# Substitutions in a nanobody directed at NusB

The target is transcription antitermination protein NusB from Rickettsia massiliae.

Target sequence: MSSNKINKKSIARIAAVQAIYQNILQNNDDMDDIMQNVLSFYQNNNSITDLPENLKISLSISHFKMLVKSVFENINKLDEIIDNHLTNDKDPAHMPILLRALLRVSICELLFCPTTPAKVVINEYTDIANDMLNEHEIGFVNSVLDKIAKEHTRLI

Starting nanobody, numbered sequentially along the chain: QVQLVESGGGMVQPGGSLRLSCAASGFTFSLFFMSWVRRAPGKGPEWVSYILLGNRYAIYADSVKGRFTISRDNAKNTLYLQMNSLKPEDTALYYCARQPFLLLSPFHYWGQGTQVTVSS

Here is the predicted structure of the unmutated complex.
């Protein structure tokens, strides 16, 4: 028996990073529009691409929506946390868009989403960072998430 | 401008191997799920394999499982298909395809394709 399935929450985390990337790239603050566009991509895969059953990708829609909503509700605090981890003369405005999107979502789930254990959150976003980012950016993500996990109790 | 350029096809005898490449440009490659699709003579498109953002999660059509391996190098913006134990029924034009990220196009972007011919 072969399993091609990935955890639906893991896909939801990837989709949330994609949504926040789109938010930054397009300067589009319409949360509902962004969520609808990303979900349409995932939900319409079967009707548009005619994928066989073993190639279908599904996500936890509730987890995706919770993540995106939570990022939008806390965006100023998330950016403050991210920017405070930058060193010396680095300009927050020059942070690569994909790196900022991943940090917004990962820090948000770590701090503001009580249903997932911190160790699981860190492991999941480390895997996503390893896929999406270069080695220098991966190191930065690991450093930020490790520091937050050591210093903070979840805000519930 | 999105560009996908497939290469590495050719003629090979049954049981042989080939490695296909797809060079991507004009978009942030590491954000997109990628796939290989093939079109055999006189047939419609058939999905061969699908890969998520990295090499950890890959999915294969039953007809190629155990013989083909999809992979990607996000630093080089390149998608690969290692094809082993090739059979005559693998003869097809192979396309690299990008999963739509936005609803700007209802179909994948793909290249010109690279021909794989498996014959005695």
């Amino acid at each position: 028996m072969s399993s091609n399935k990935i955890n639906k929450k893991s896909i939801a985390r990837i989709a949330a990073v994609q949504a926040i990337y789109q938010n930054i790239l397009q300067n589009n603050d319409d949360m509902d529009d962004i969520m609808q566009n990303v979900l349409s991509f995932y939900q319409n895969n079967n009707s548009i691409t005619d994928l066989p059953e073993n190639l279908k990708i599904s996500l936890s829609i509730s987890h995706f929506k919770m993540l995106v909503k939570s990022v939008f509700e806390n965006i100023n605090k998330l950016d403050e946390i991210i920017d405070n981890h930058l060193t010396n003369d680095k300009d927050p405005a020059h942070m690569p868009i994909l790196l900022r999107a991943l940090l917004r979502v990962s820090i948000c789930e770590l701090l503001f989403c009580p249903t997932t254990p911190a160790k699981v959150v860190i492991n999941e976003y480390t895997d996503i960072a390893n896929d999406m980012l270069n080695e220098h950016e991966i190191g930065f993500v690991n450093s930020v998430l490790d520091k937050i996990a050591k210093e903070h109790t979840r805000l519930i | 401008q999105v560009q996908l350029v497939e290469s590495g096809g050719g003629m090979v005898q049954p049981g042989g191997s080939l490695r296909l490449s797809c060079a991507a440009s004009g978009f942030t490659f590491s954000l997109f799920f990628m796939s290989w699709v093939r079109r055999a003579p006189g047939k419609g498109p058939e999905w061969v394999s699908y890969i998520l953002l990295g090499n950890r999660y890959a999915i294969y059509a039953d007809s190629v499982k155990g013989r083909f391996t999809i992979s990607r190098d996000n630093a080089k913006n390149t998608l690969y298909l290692q094809m082993n134990s090739l059979k005559p029924e693998d003869t097809a034009l192979y396309y690299c395809a990008r999963q739509p990220f936005l609803l700007l196009s209802p179909f994948h972007y793909w290249g010109q394709g690279t021909q794989v011919t498996v014959s005695s």

The structures and outcomes described here are all computed predictions, with no binding measurements behind them.

## Proline 106 to phenylalanine

In this model, proline 106 to phenylalanine appears to leave binding no better or worse. The CDR3 proline has no steady partner, whereas the new ring reaches target Ser47, but the pose shifts and binder Leu52 leaves target Ile57. The starting design remains the incumbent.

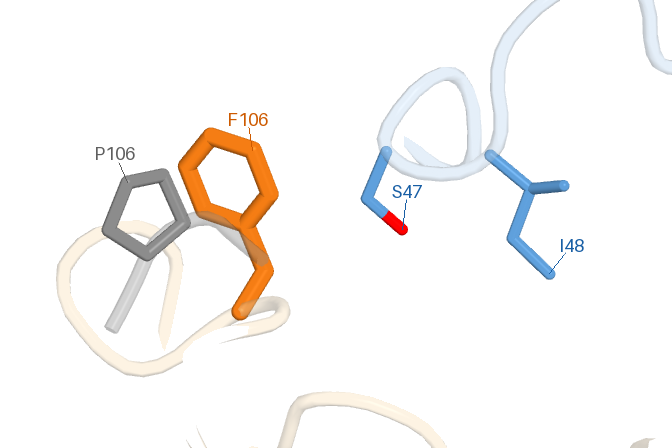
Proline 106 to phenylalanine near Ser47 and Ile48, with the old side chain gray, the new one orange and target residues blue. These views use one predicted model apiece and draw its polar contacts as dashes; the text goes by what most predictions agree on, which may be fewer bonds.

## Serine 30 to lysine, histidine 108 to phenylalanine

Introduced together, these substitutions have essentially no predicted effect on binding. In CDR1, Lys30 keeps serine's hydrogen bond to the target Met132 backbone but loses the packing there. In CDR3, Phe108 finds target Thr49, where histidine had no lasting contact. The pose shifts, and neither change is kept.

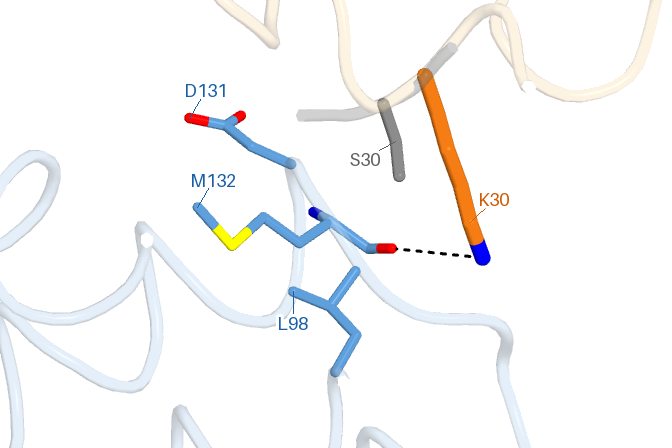
Serine 30 to lysine, with target Leu98, Asp131 and Met132.

## Phenylalanine 33 to tyrosine, histidine 108 to phenylalanine

The computed verdict on this double mutant is slightly beneficial, and it becomes the incumbent. Tyr33 in CDR1 gives up target Ile14 but stays against Tyr42 and Ile57, adding a hydrogen bond to Tyr42. Binder Phe108 now meets target Ile48. Either new contact could account for the gain.

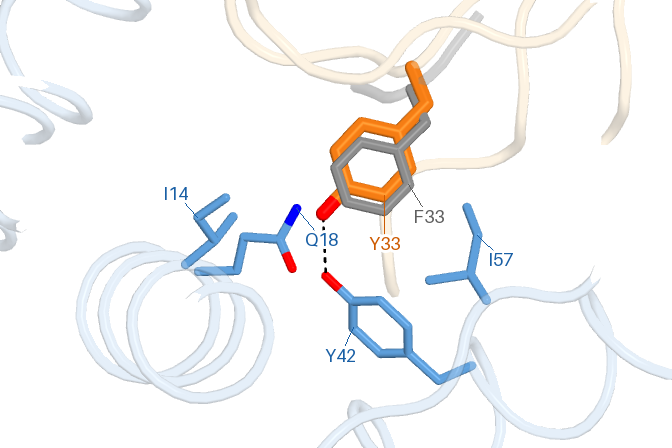
Phenylalanine 33 to tyrosine, with target Ile14, Gln18, Tyr42 and Ile57.

## Serine 30 to lysine, tyrosine 57 to phenylalanine, leucine 103 to serine

With these three substitutions, the modelled hold on NusB tightens slightly, and all are carried forward. In CDR2, Phe57 trades tyrosine's hydrogen bond to target Ser10 for packing on Ile14, while retaining Ile6 and Ile11. Binder Lys30 and Ser103 only graze their predecessors' partners, target Met132 and Asn37. A nonpolar ring may suit the isoleucines, but its contribution is not isolated here.

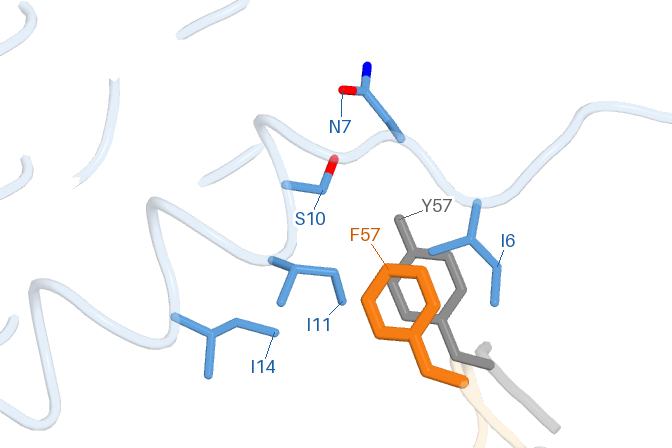
Tyrosine 57 to phenylalanine, with target Ile6, Ser10, Ile11 and Ile14.

## Leucine 52 to methionine

Leucine 52 to methionine comes out neutral in the prediction. The longer CDR2 side chain keeps target Ile57 and adds Ile11 and Ile14, while contacts elsewhere are exchanged. The extra packing brings no net advantage, so leucine stays.

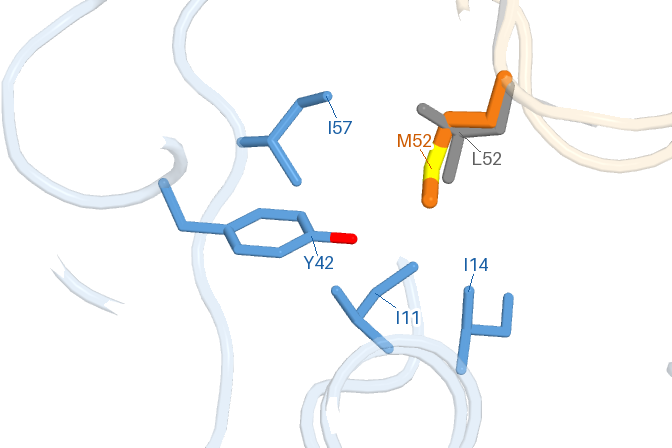
Leucine 52 to methionine, with target Ile11, Ile14 and Ile57.

## Lysine 30 to phenylalanine, isoleucine 59 to phenylalanine, serine 103 to tyrosine

This combination is predicted to weaken binding greatly and is dropped. In the incumbent, CDR2 Ile59 rests on target Leu55 and Ile57, while the other two positions hardly touch NusB. Three new rings may be too bulky, but the mutant has no reliable pose to check this against.

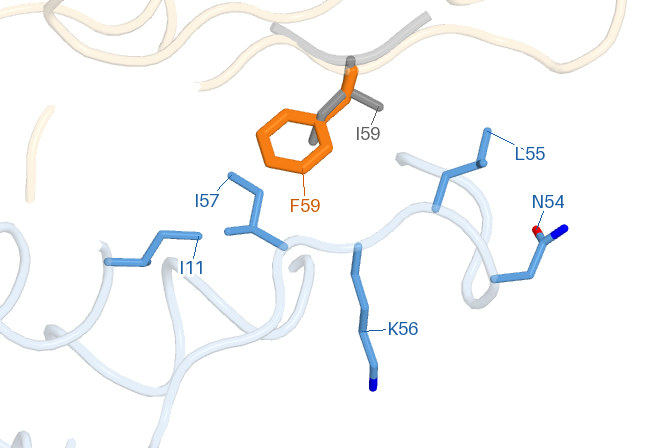
Isoleucine 59 to phenylalanine, with target Leu55 and Ile57.

## Glutamine 99 to isoleucine

In the model, glutamine 99 to isoleucine seems to leave binding much as it was. The CDR3 glutamine only brushes target Leu51, whereas isoleucine finds hydrophobic partners in Phe41 and Ile48. Losses elsewhere, including binder Ile59 against target Leu55, may cancel the benefit. Glutamine is retained.

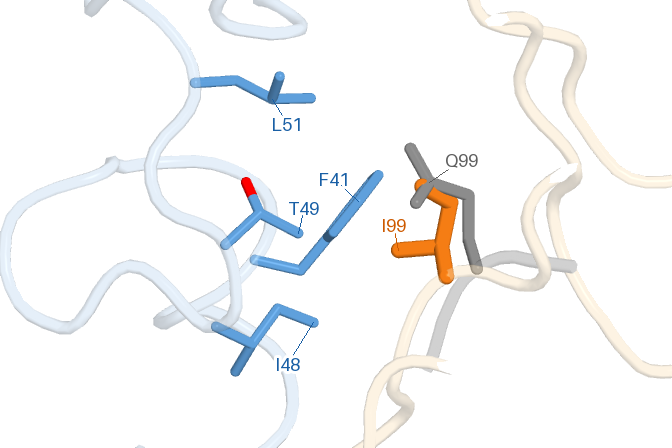
Glutamine 99 to isoleucine, with target Phe41, Ile48 and Leu51.

## Tyrosine 33 to phenylalanine, arginine 56 to serine

When introduced into the incumbent, this pair severely impairs predicted binding and is discarded. It removes the hydroxyl that bonds to target Gln18 and Tyr42, along with the CDR2 arginine that lies against target Asp127 and forms a salt bridge with Asp131. The mutant cannot be placed with confidence, and by itself does not say which loss matters.

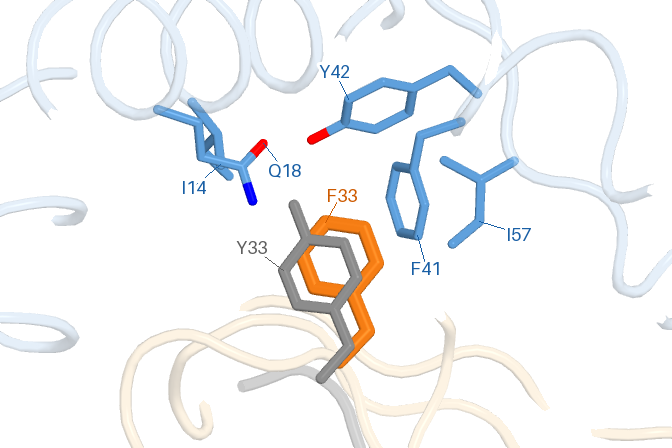
Tyrosine 33 to phenylalanine in the double mutant, with target Gln18, Phe41 and Tyr42.

## Tyrosine 33 to phenylalanine alone

The computed verdict on tyrosine 33 to phenylalanine is inconsequential, and Tyr33 stays. The hydrogen bonds go, but the ring still lies on target Phe41 and Tyr42 and picks up Ile57. The hydroxyl thus looks dispensable, which implicates the loss of binder Arg56, alone or in combination, in the previous mutant.

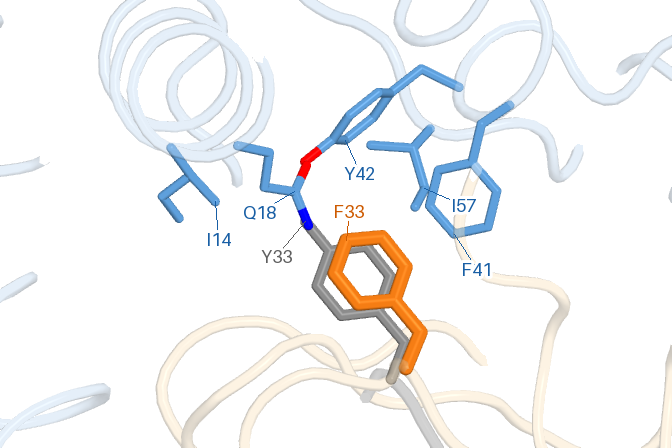
Tyrosine 33 to phenylalanine alone, with target Phe41, Tyr42 and Ile57.

## Proline 106 to tyrosine

With proline 106 to tyrosine, the predicted hold is about the same. Proline by now touches target Ile48, and tyrosine reaches Phe41 and Ser47 instead. The pose shifts, taking binder Leu31 off target Tyr21 and Leu98. Again a ring here merely redistributes contacts, and proline is kept.

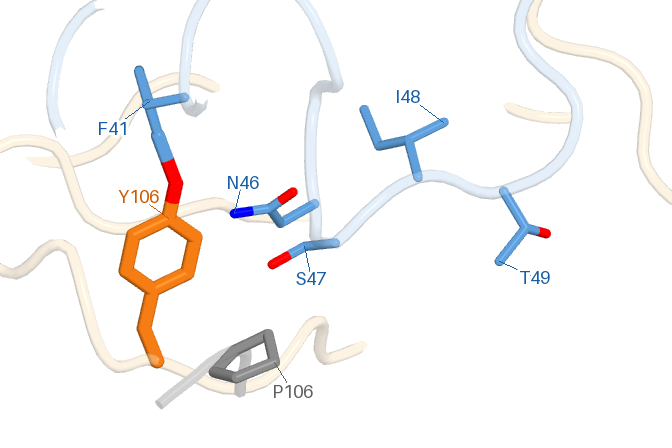
Proline 106 to tyrosine, with target Phe41, Ser47 and Ile48.

## Lysine 30 to methionine, arginine 56 to asparagine

This pair registers as a large predicted loss, and the incumbent stands. No trustworthy pose emerges. Binder Lys30 has little contact to lose, but a short, neutral asparagine cannot reproduce the salt bridge from Arg56 to target Asp131. The arginine is again the likelier cause, although it has not been changed alone.

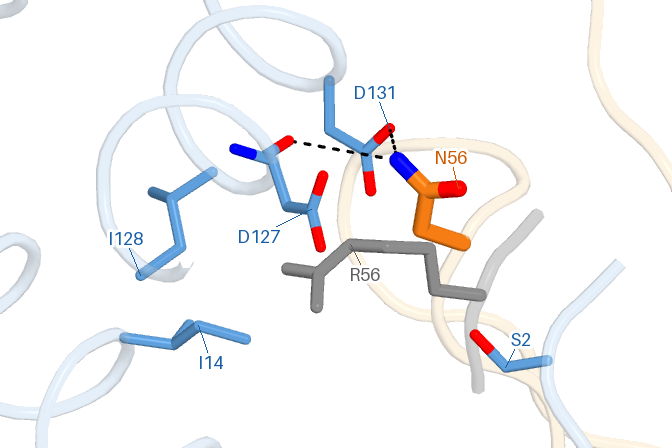
Arginine 56 to asparagine, with target Asp127 and Asp131.

## Leucine 31, glycine 54 and isoleucine 59, each to tyrosine

The three tyrosines are predicted to weaken binding sharply and are not kept. They replace Leu31, which sits on target Tyr21 and Leu98, Gly54, which skims target Asp131, and Ile59, which covers target Leu55 and Ile57. Crowding is plausible, but the pose is too uncertain to locate it.

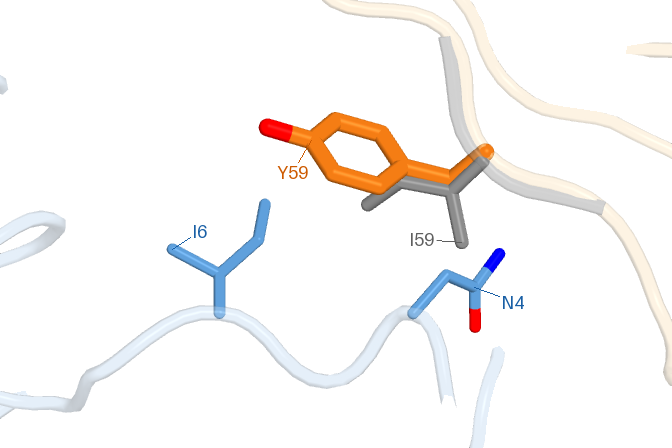
Isoleucine 59 to tyrosine, with the old binder laid onto the new pose near target Asn4 and Ile6.

## Phenylalanine 107 to aspartate

In this model, phenylalanine 107 to aspartate appears to make a far better binder, which becomes the incumbent. Neither side chain steadily contacts NusB, so the effect is presumably indirect, perhaps through the conformation of CDR3. In the shifted pose, binder Lys30 bonds to the target Leu133 backbone, binder Leu31 moves onto target Met132, and binder Phe101 gains target Ile14.

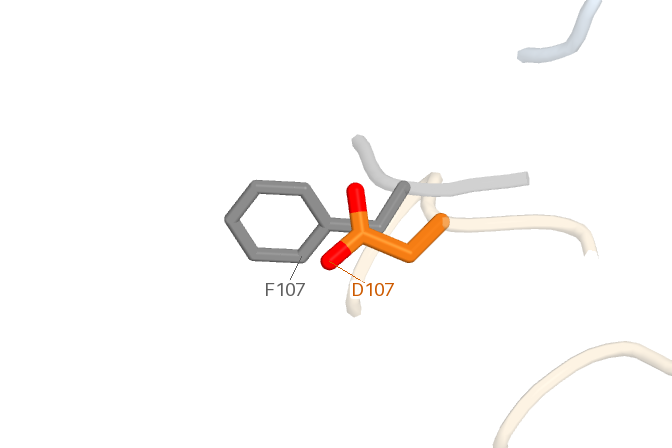
Phenylalanine 107 to aspartate, with no target residue near enough to draw.

## Phenylalanine 57 to tyrosine

Introduced into this binder, phenylalanine 57 to tyrosine badly impairs modelled binding. The ring stays against target Ile11 and Ile14 and the hydroxyl bonds to Ser10, but the pose moves. Binder Lys30 and Leu31 lose their new contacts with target Leu133 and Met132, which may outweigh the added bond. Phe57 stays.

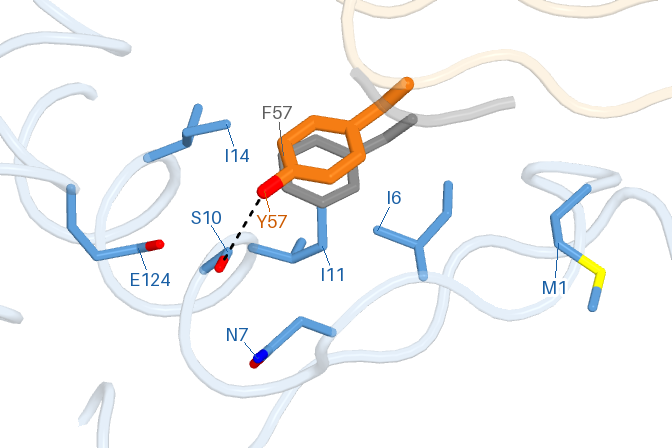
Phenylalanine 57 to tyrosine, with target Ile6, Ser10, Ile11 and Ile14.

## Lysine 30 to isoleucine, isoleucine 59 to threonine, serine 103 to leucine

The prediction for this triple mutant is strongly detrimental, so it is set aside. Ile30 lacks lysine's bond to target Leu133, Thr59 bonds to the target Leu55 backbone but loses Ile57, and Leu103 regains target Asn37. The pose shifts and binder Phe101 leaves target Ile14. No single substitution can be blamed.

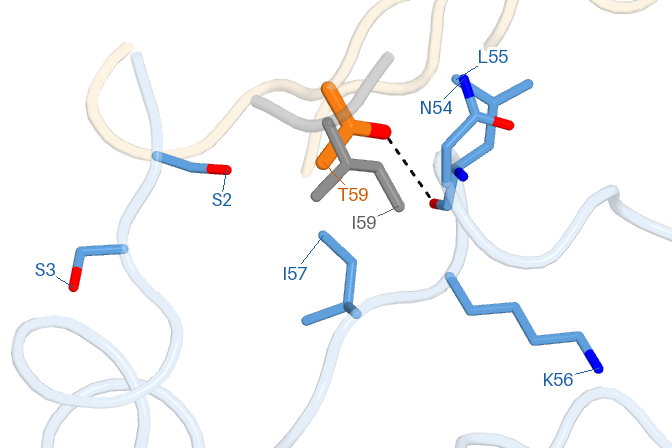
Isoleucine 59 to threonine, with target Leu55 and Ile57.

## Proline 100 to aspartate

With proline 100 to aspartate, the predicted hold tightens, and this mutant takes over as incumbent. Both CDR3 residues merely graze target Phe41, and the gain elsewhere is binder Leu31 against target Leu98. These contacts explain little, though removing proline's backbone constraint might let the loop settle better.

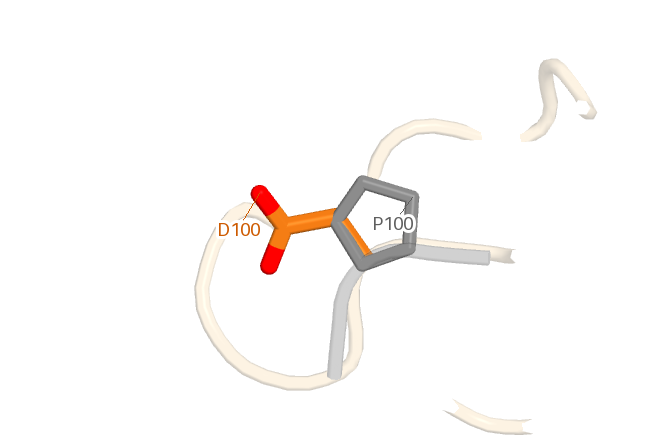
Proline 100 to aspartate, with no target residue close enough to show.

## Leucine 102 to tyrosine

Leucine 102 to tyrosine is a large computed loss, and leucine stays. Both CDR3 residues lie on target Tyr21 and bond through their backbone to Gln22, so the local contacts do not explain it. The larger ring may disturb the fit farther away, where binder Phe57 loses target Ile14.

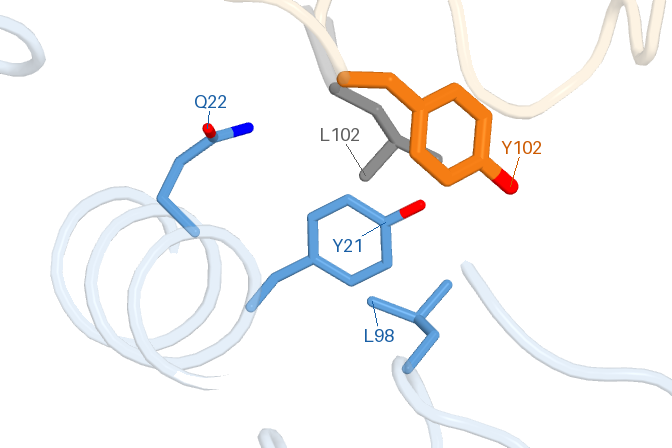
Leucine 102 to tyrosine, with target Tyr21, Gln22 and Leu98.

## Lysine 30 to leucine, phenylalanine 57 to glutamate, serine 105 to isoleucine

This set is predicted to weaken binding drastically and is rejected. It removes the lysine that bonds to target Leu133, puts a charge where a ring covered target Ile14, and enlarges a serine that skims target Phe41. The first two look costly, but without a dependable pose that remains conjecture.

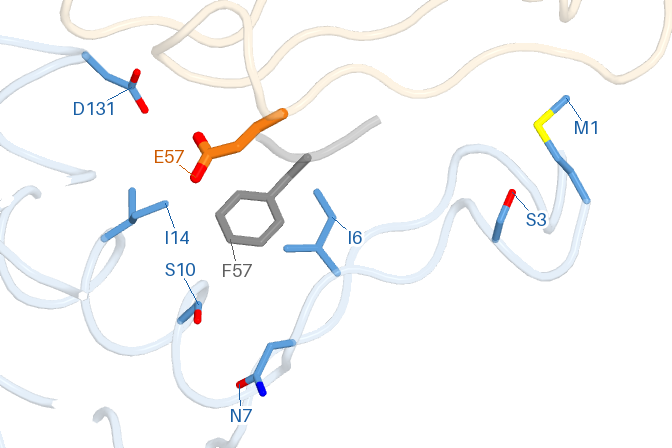
Phenylalanine 57 to glutamate, with target Asn7, Ser10 and Ile14.

## Phenylalanine 57 to tyrosine, with Asp100 present

In the model, phenylalanine 57 to tyrosine now appears to leave binding no better or worse. Tyrosine keeps the ring's contacts with target Asn7, Ser10 and Ile14 and adds a bond to Ser10. This time the pose holds, which may explain why the earlier penalty disappears. The incumbent is retained.

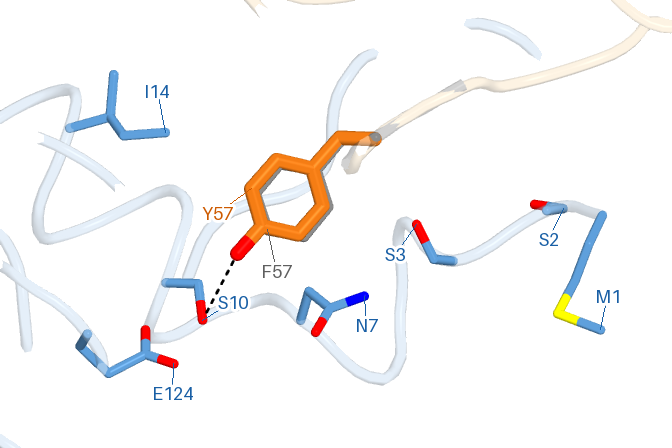
Phenylalanine 57 to tyrosine, with target Asn7, Ser10 and Ile14.

## What NusB wants from a binder

The best design is the incumbent that acquired Asp100, predicted to bind far better than the start. Its new residues are Lys30, Tyr33, Phe57, Asp100, Ser103, Asp107 and Phe108.

Final sequence: QVQLVESGGGMVQPGGSLRLSCAASGFTFKLFYMSWVRRAPGKGPEWVSYILLGNRFAIYADSVKGRFTISRDNAKNTLYLQMNSLKPEDTALYYCARQDFLSLSPDFYWGQGTQVTVSS

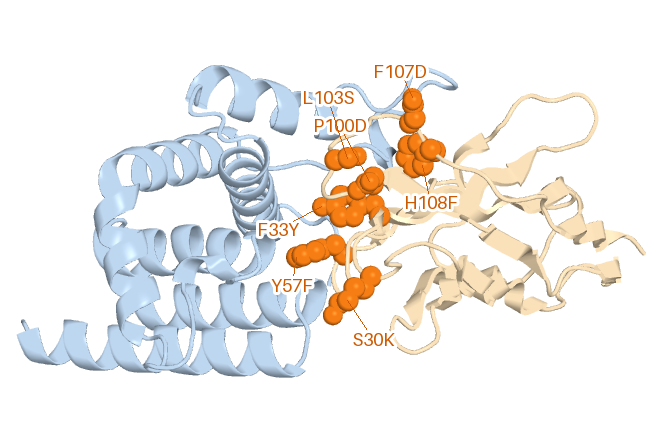
The final complex, with the target pale blue, the binder pale orange and side chains that differ from the start as orange spheres.

The predictions favor a largely hydrophobic face with a few polar anchors. On the target helices, they favor an aromatic ring at binder position 33 against Phe41 and Tyr42, and another at 57 against Ser10 and Ile14. The hydroxyl seems optional at 33, while phenylalanine is the safer choice at 57. Binder Phe101, Leu102 and Leu104 cover the surface around target Gln18, Tyr21 and Gln22, and binder Trp47, Tyr50 and Ile59 hold the target loop from Leu51 to Ile57.

Around target Asp131 to Leu133, the favored arrangement has binder Arg56 supplying a positive charge, Lys30 a hydrogen bond, and Leu31 and Leu53 aliphatic packing. Aspartates at binder positions 100 and 107 help in the model despite making almost no contact.

The predictions argue against tyrosine at 102 and against replacing Arg56 or Ile59, although the evidence for those two comes only from combined substitutions. Extra packing at 52, 99 or 106 brings no predicted advantage, so a new contact is best judged alongside what happens to the rest of the interface.